# Fitting a minibinder to a HypC-family chaperone

How do you cover a patch of oily and aromatic side chains when charged groups sit right beside them? Burying hydrocarbon is generally favorable, but taking water away from a charge is costly. That is the problem posed by this site on the HypC/HybG/HupF family hydrogenase formation chaperone from Ignisphaera aggregans.

Target sequence: MCLGVVGRVEEIMDMVAKVNIGGAIVEVINAIEDLAVGDLVIVHAGLAIEKISREGLIDNIVLFYDIQKYHYIANGYSEEEAARMALNDIVSYGAELGISVDEIISRISLSSRYEKYFGDKC

Starting 67-residue minibinder: GGHFFFNAEQYRYYQQFVSAFFLYRENPDISPEEALRRLKEENPDLFADATEKAVRVLLDMFRKADQ

Modelled complex:
């Protein structure tokens, strides 16, 4: 899974797709052969480059939770505060993508492997 | 809806996280002191404001994820 933001495809027009990223519609170049409306995609550098499964989306959310915790700790918040603030950020992101709070919380408690996200350095 | 990913500040912390992870992968027992030294050597601009304390937090996260 490559670095990028996740969005939901709202419309497909040949080589261009309109993708909902966090509630905003962004026009991107479609680099995916069998893209369909409703698909979840990774968007990088103006391209929809990869479809992402619901499981992959949840894994992406858990990764960004850890990054947000680091962000807040680096800015002087306690570990407890950082975890709470990071959770709030991720819940808001998940809600825009149709992922419930319960699904997010259940996955944060599971161990994850960062190698899955960074192994190929997309 | 808001866009909380990939603003300049968010992206900078993401870059620090990734760089530290690859160092950790090759050196899983590395100390925060040595990790910070190597990270600053490899990318001094990205880690100019990084502290040993912040790097310790990253290493702790990576170790917990391996358990």
């Amino acid at each position: 899974m490559c670095l990028g933001v996740v969005g939901r495809v709202e419309e497909i027009m040949d080589m261009v797709a309109k993708v909902n990223i966090g509630g905003a519609i962004v026009e991107v170049i479609n680099a995916i052969e069998d893209l369909a409306v409703g698909d979840l995609v990774i968007v990088h550098a103006g391209l929809a480059i990869e479809k992402i499964s619901r499981e992959g989306l949840i894994d992406n959310i858990v990764l960004f939770y850890d990054i947000q915790k680091y962000h807040y700790i680096a800015n002087g918040y306690s570990e407890e505060e950082a975890a709470r603030m990071a959770l709030n950020d991720i819940v808001s992101y998940g809600a825009e993508l149709g992922i419930s709070v319960d699904e997010i919380i259940s996955r944060i408690s599971l161990s994850s492997r960062y190698e899955k996200y960074f192994g190929d350095k997309c | 809806g808001g866009h909380f990913f990939f603003n300049a500040e968010q992206y900078r912390y993401y870059q620090q996280f990734v760089s530290a992870f690859f160092l950790y992968r090759e050196n899983p027992d590395i100390s925060p002191e040595e990790a910070l030294r190597r990270l600053k050597e490899e990318n001094p601009d990205l880690f100019a404001d990084a502290t040993e304390k912040a790097v310790r937090v990253l290493l702790d996260m990576f170790r917990k994820a391996d358990q």

All structures and binding effects here are computed, not measured, and may be mistaken. Each mutant is compared with the parent, the best design so far, and its changes carry forward only when it is predicted to be beneficial.

## The opening loop and the helical face

What do G1L, Y11H, L58N and Q67N do together?

Prediction: The mutant is predicted to be deleterious. Binder L58 rests against target Y70, a contact that polar asparagine gives up. The binder also shifts, losing hydrogen bonds to target H71 and Q68.

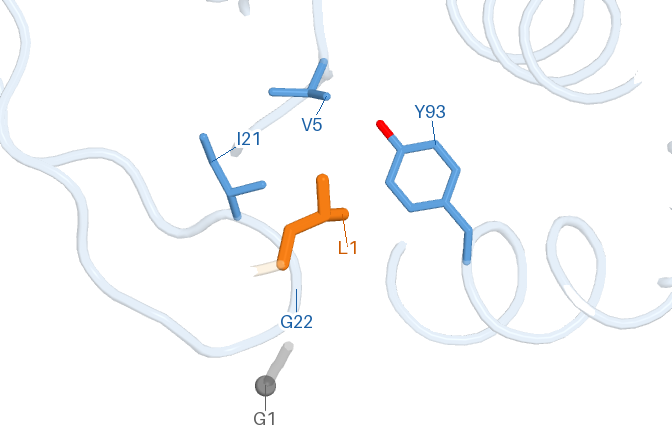
G1L near target I21 and G22, with the parent overlaid on the new pose, the old side chain gray, the new one orange and target residues blue. These views use one predicted model apiece and draw its polar contacts as dashes; the discussion ignores those that don't recur across predictions.

How about F5P, F6L, F17M and A54L?

Prediction: This set is predicted to be beneficial and becomes the parent. In helix 1, flexible M17 trades target Y114 and F118 for Y70. In helix 3, L54 covers target Y70, I73 and A74, where alanine hardly reached. That packing may outweigh the loop contacts surrendered by binder P5 and L6.

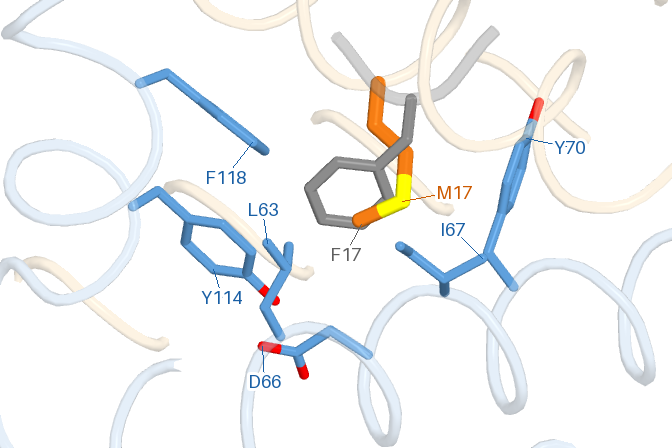
F17M among target D66, I67 and Y70.

What happens with Q16N, R25M, F62L and D66K?

Prediction: A strongly deleterious effect is predicted, with no reliable pose. The parent's R25 forms a salt bridge with target E115, which methionine cannot replace, and its F62 lies against target Y114.

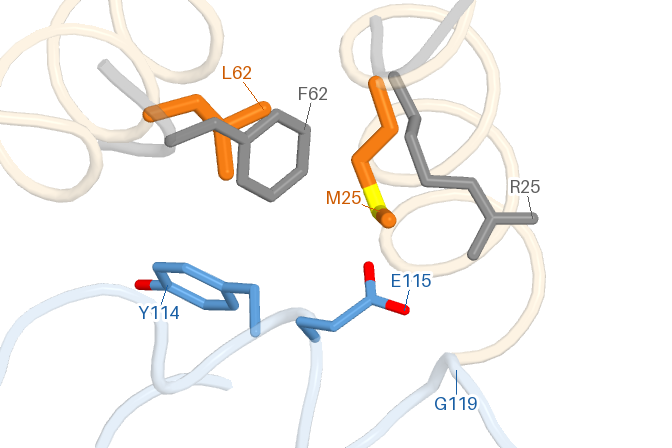
R25M and F62L on the parent's pose, near target Y114 and E115.

And F4Y, Q10G and V57A?

Prediction: These are predicted to be strongly deleterious. Binder F4 nestles against target F64, I90 and Y93, whereas the more polar tyrosine only grazes the surface. Alanine loosens the contact with target I73, glycine drops the hydrogen bond to target Q68, and the pose moves.

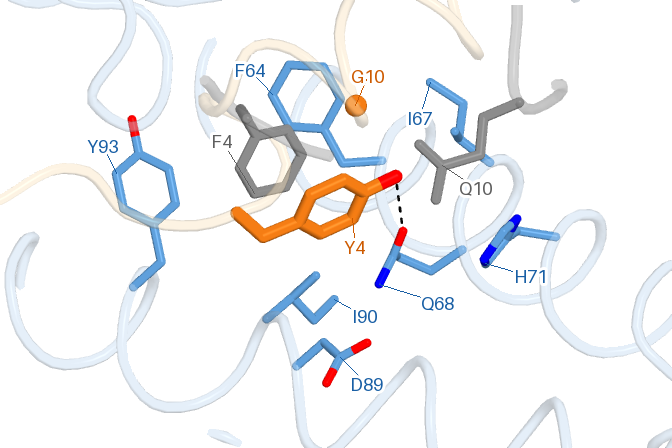
F4Y and Q10G near target F64, Q68 and Y93.

## Around target Y114 and F118

What follows from P5M, Q10E, Y13I and F21Y?

Prediction: The combination is predicted to be deleterious. The hydroxyl of binder Y21 adds a hydrogen bond to target E115, but binder M17 loses target D66 and Y70, which may offset the gain.

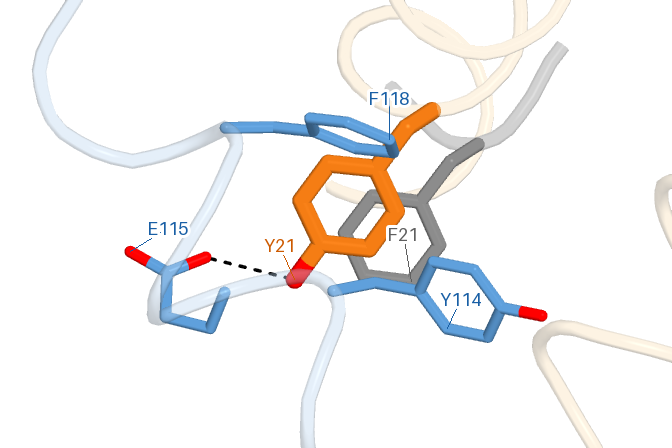
F21Y beside target Y114, E115 and F118.

How do P5Q, Y14M and F62L fare?

Prediction: They are predicted to be strongly deleterious, and the pose is uncertain. Two rings disappear: binder Y14, which spanned target L3, I67 and F118, and binder F62, which met target Y114.

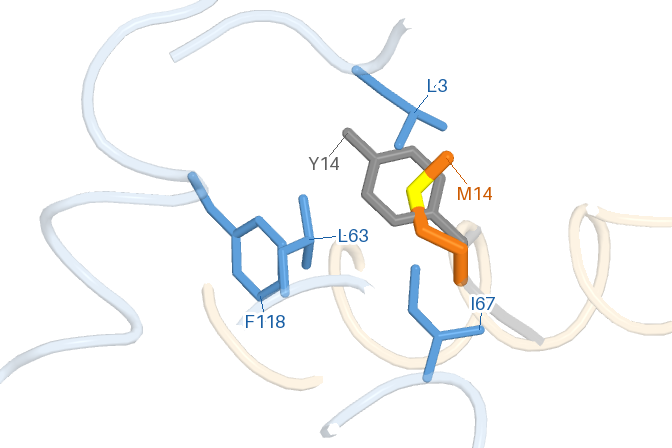
Y14M on the parent's pose, near target L3, I67 and F118.

What about V18K, F21Y and M61D?

Prediction: This trio is predicted to be beneficial and is carried forward. Binder D61 exchanges methionine's contact with target D66 for a salt bridge to target K69, despite the like charge of target E79 nearby. Binder Y21 again hydrogen-bonds to target E115, while K18 keeps valine's contact with target F118, plausibly through its hydrocarbon stem. The salt bridge is an appealing explanation, but it is not tested alone.

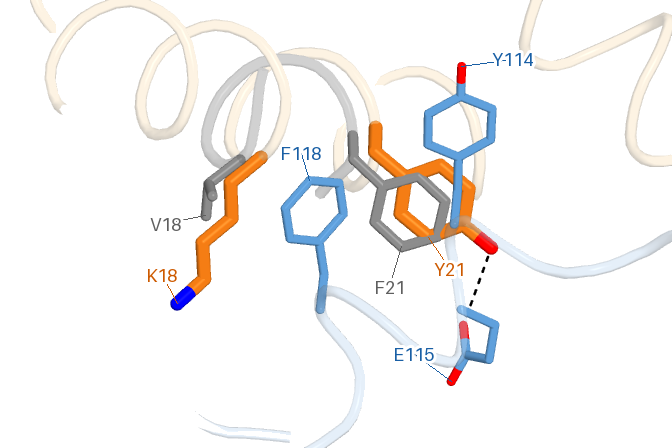
F21Y and V18K beside target E115 and F118.

## Around target L3 and I67

What comes of H3L, Y11L and Y14L?

Prediction: The result is predicted to be deleterious. The binder's new L3 reaches target V6 and Y93 but forfeits histidine's hydrogen bond to target E96. The smaller side chains at 11 and 14 let go of target L3 and L63, respectively.

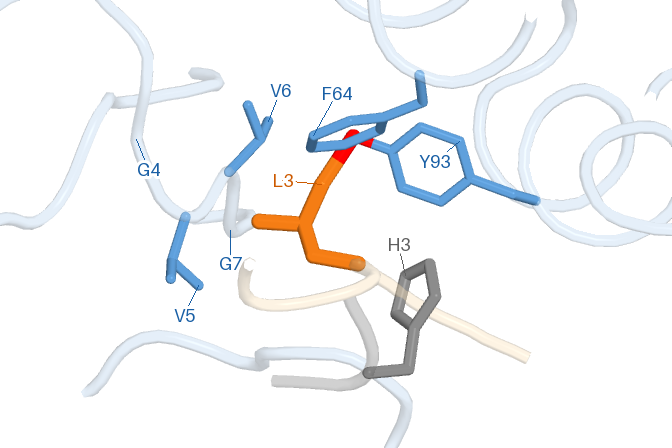
H3L near target V6 and Y93, with the parent overlaid on the new pose.

Suppose the changes are P5A, Y11S, V57G and L58E?

Prediction: Their effect is predicted to be deleterious. Serine loses target L3, and glycine, which also tends to destabilize helices, loses target I73. Binder E58 still meets target Y70 but brings a charge to a formerly oily contact.

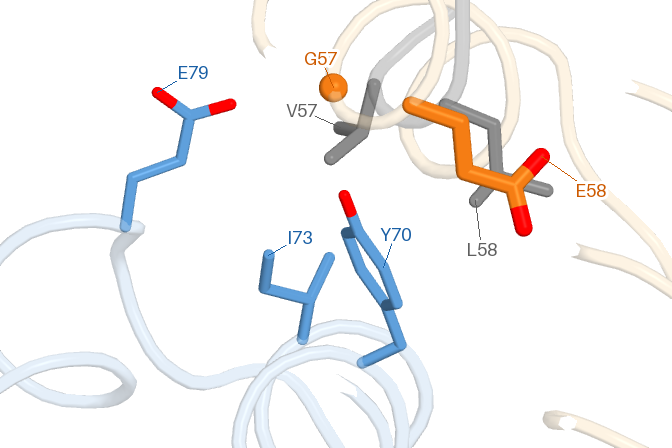
L58E and V57G near target Y70, I73 and E79.

Where do P5E, Y14H and K18Y lead?

Prediction: This mutant is predicted to be strongly deleterious. The smaller, more polar H14 loses target L63, while binder Y18 retains target F118. So modest a difference in contacts does not explain the size of the drop.

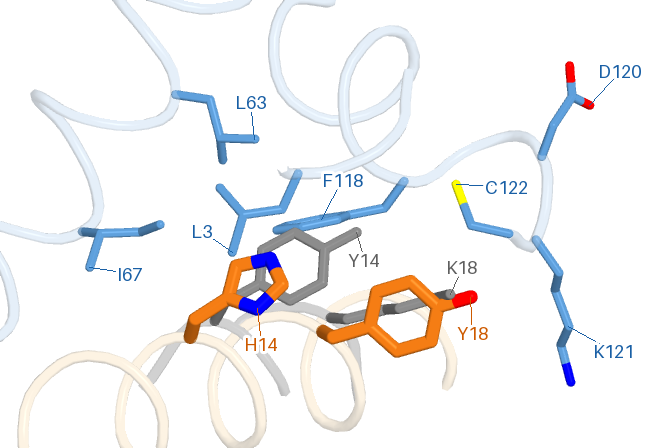
Y14H and K18Y near target L63 and F118.

How does the binder take L6V, Y14I, Y21W and L54V?

Prediction: Together they are predicted to be deleterious. Binder V6 no longer reaches target L3, and I14 loses target L63 and F118. Tryptophan preserves the packing at 21 but lacks tyrosine's hydrogen bond to target E115.

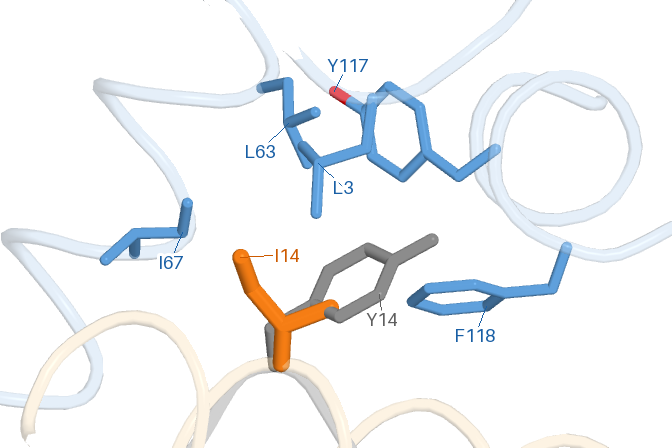
Y14I among target L3, L63, I67 and F118.

## Along target K69, Y70 and H71

What do Y14V, Y21H, F22I and D61Y bring?

Prediction: A strongly deleterious outcome is predicted, without a dependable pose. Three binder side chains that touched target F118 shrink, and the charge that paired with target K69 is removed.

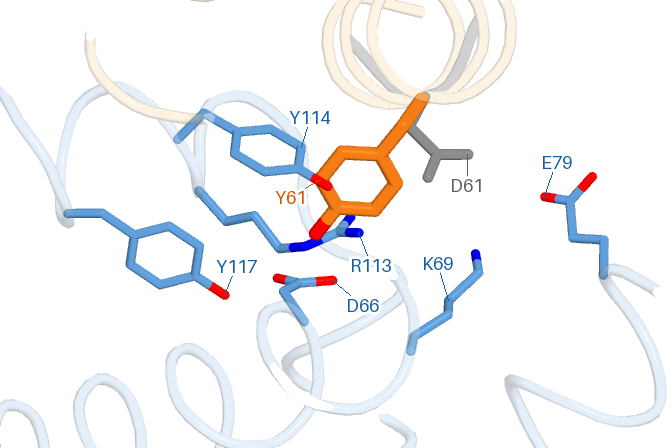
D61Y on the parent's pose, near target K69 and Y114.

And G1L, Y14M, L54W and D61Y?

Prediction: These too are predicted to be strongly deleterious. With the pose unresolved, causes are inferences: the binder loses its ring at 14 and its charge at 61, and W54 may crowd target Y70 and I73.

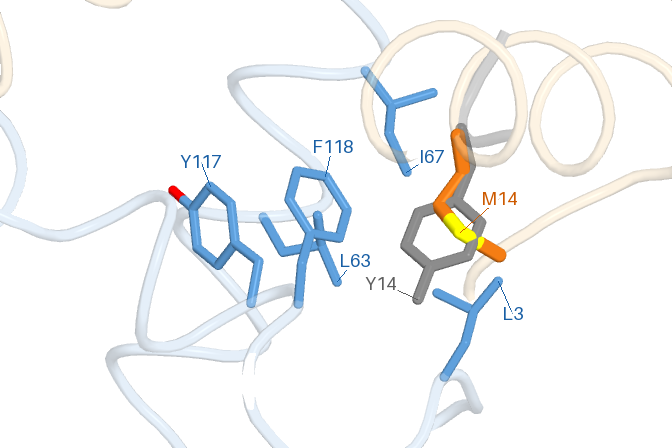
Y14M on the parent's pose, near target L63 and F118.

What is the effect of E9Y, Y13W and D61N?

Prediction: It is predicted to be strongly deleterious. Asparagine resembles aspartate in shape but is uncharged, and it only brushes target K69. Binder W13, though larger than tyrosine, loses target Y70 and A74 and keeps just H71.

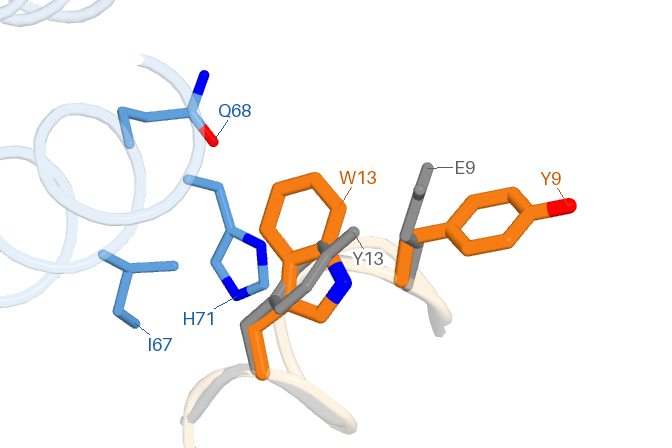
Y13W and E9Y near target H71, with the parent overlaid on the new pose.

How do Q10G, Y13I, P32A and L58M compare?

Prediction: The mutant is predicted to be beneficial and becomes the parent. Branched I13 trades target A74 for oily I67, M58 stays against target Y70, and A32 makes no lasting contact. Binder K53 gains a hydrogen bond to the backbone of target Y77, although bonds from binder positions 10 and 16 are lost. Q10G and Y13I each appeared in a rejected mutant, so context probably matters.

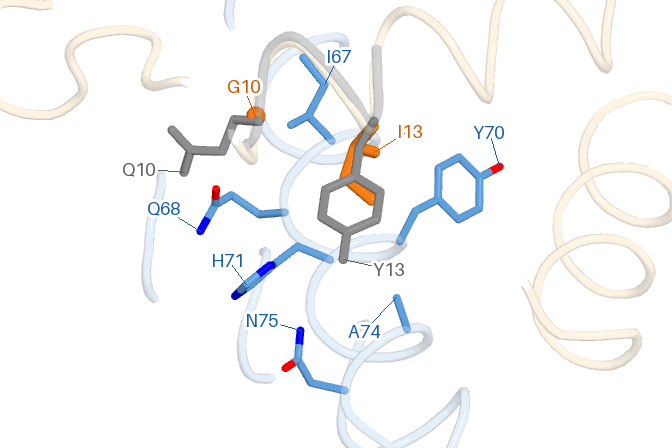
Y13I and Q10G near target I67, Y70 and H71.

What about F4L, E9R, I13A and V57E?

Prediction: The four are predicted to be strongly deleterious. Leucine gives up the ring's contacts with target D89, I90 and Y93, and alanine scarcely reaches target I67. Binder E57 keeps valine's neighbors, but one is target E79, which may repel it.

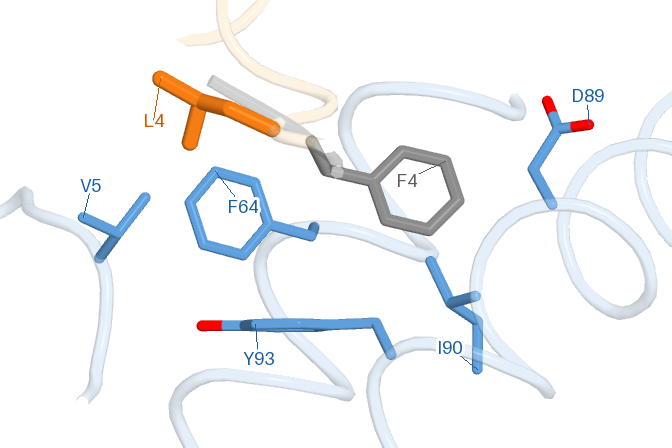
F4L near target D89, I90 and Y93.

## Helix 3 and its neighbors

What results from Y21H, R25K and D61Y?

Prediction: This set is predicted to be strongly deleterious, leaving no trustworthy pose. The parent's D61 now engages both target K69 and the Y70 side chain, an arrangement that bulky, neutral tyrosine is unlikely to reproduce.

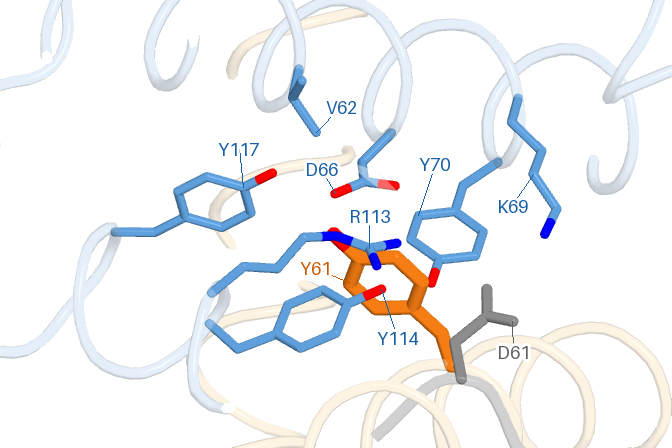
D61Y on the parent's pose, near target K69 and Y70.

How about L6I, Y14K, K53W and D61Y?

Prediction: Again the changes are predicted to be strongly deleterious, and the placement is unclear. Besides the loss of the salt bridge, K14 would put a charge among hydrophobic target L3, L63, I67 and F118.

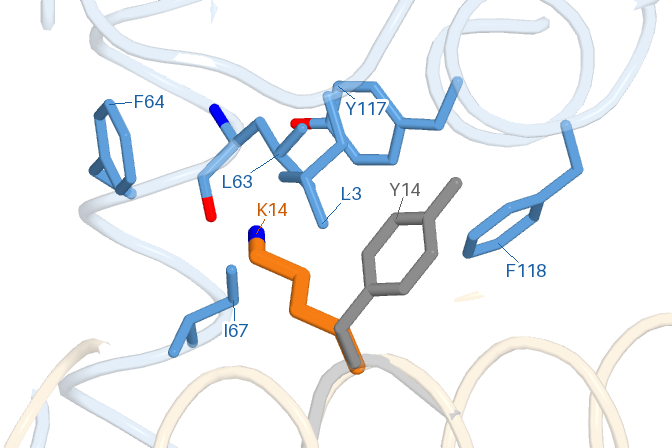
Y14K on the parent's pose, among target L3, L63, I67 and F118.

What do Y21V, M58V and A65N do?

Prediction: They are predicted to be deleterious. Binder N65 adds a hydrogen bond to the backbone of target S112, but V21 loses target Y114 and E115. The lost ring, or two valines in helices, may cost more than the bond returns.

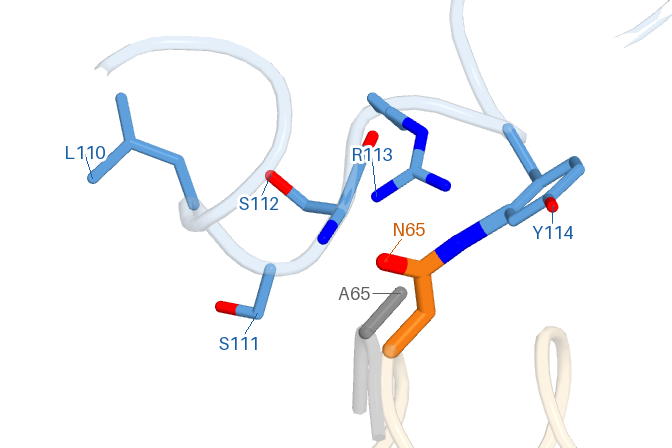
A65N beside target S111, S112 and Y114.

## The whole interface

The best design, predicted to be far better than the start, combines F5P, F6L, F17M and A54L with V18K, F21Y and M61D, followed by Q10G, Y13I, P32A and L58M.

Final sequence: GGHFPLNAEGYRIYQQMKSAYFLYRENPDISAEEALRRLKEENPDLFADATEKLVRVMLDDFRKADQ

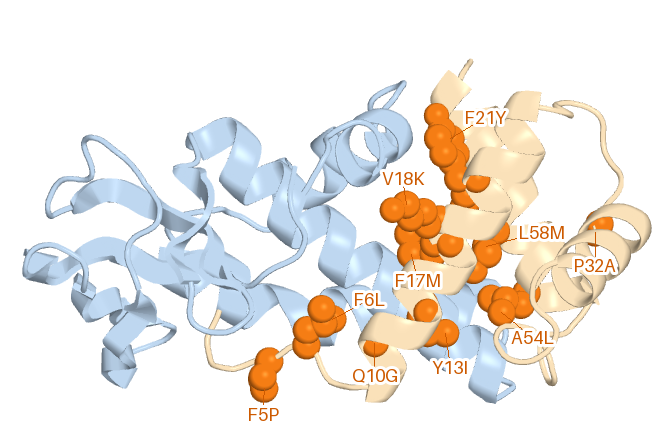
The final complex, with the target pale blue, the binder pale orange and changed side chains as orange spheres.

Because the changes come in groups, preferences at single positions are inferences. The predictions favor aromatic rings at three binder positions: F4 against target I90 and Y93, Y14 across target L3, L63, I67 and F118, and Y21 beside target Y114 and E115. Along the target helix bearing I67, Y70 and I73, they favor nonaromatic, hydrophobic side chains, supplied by binder I13, M17, L54, V57 and M58. At binder position 61, they favor a small acid facing target K69.

They disfavor replacing Y14, neutralizing D61, trimming the binder's rings at 4, 21 or 62, and making 57 or 58 tiny or polar. In these models, the target wants a close-fitting hydrophobic face with a complementary charge beside it.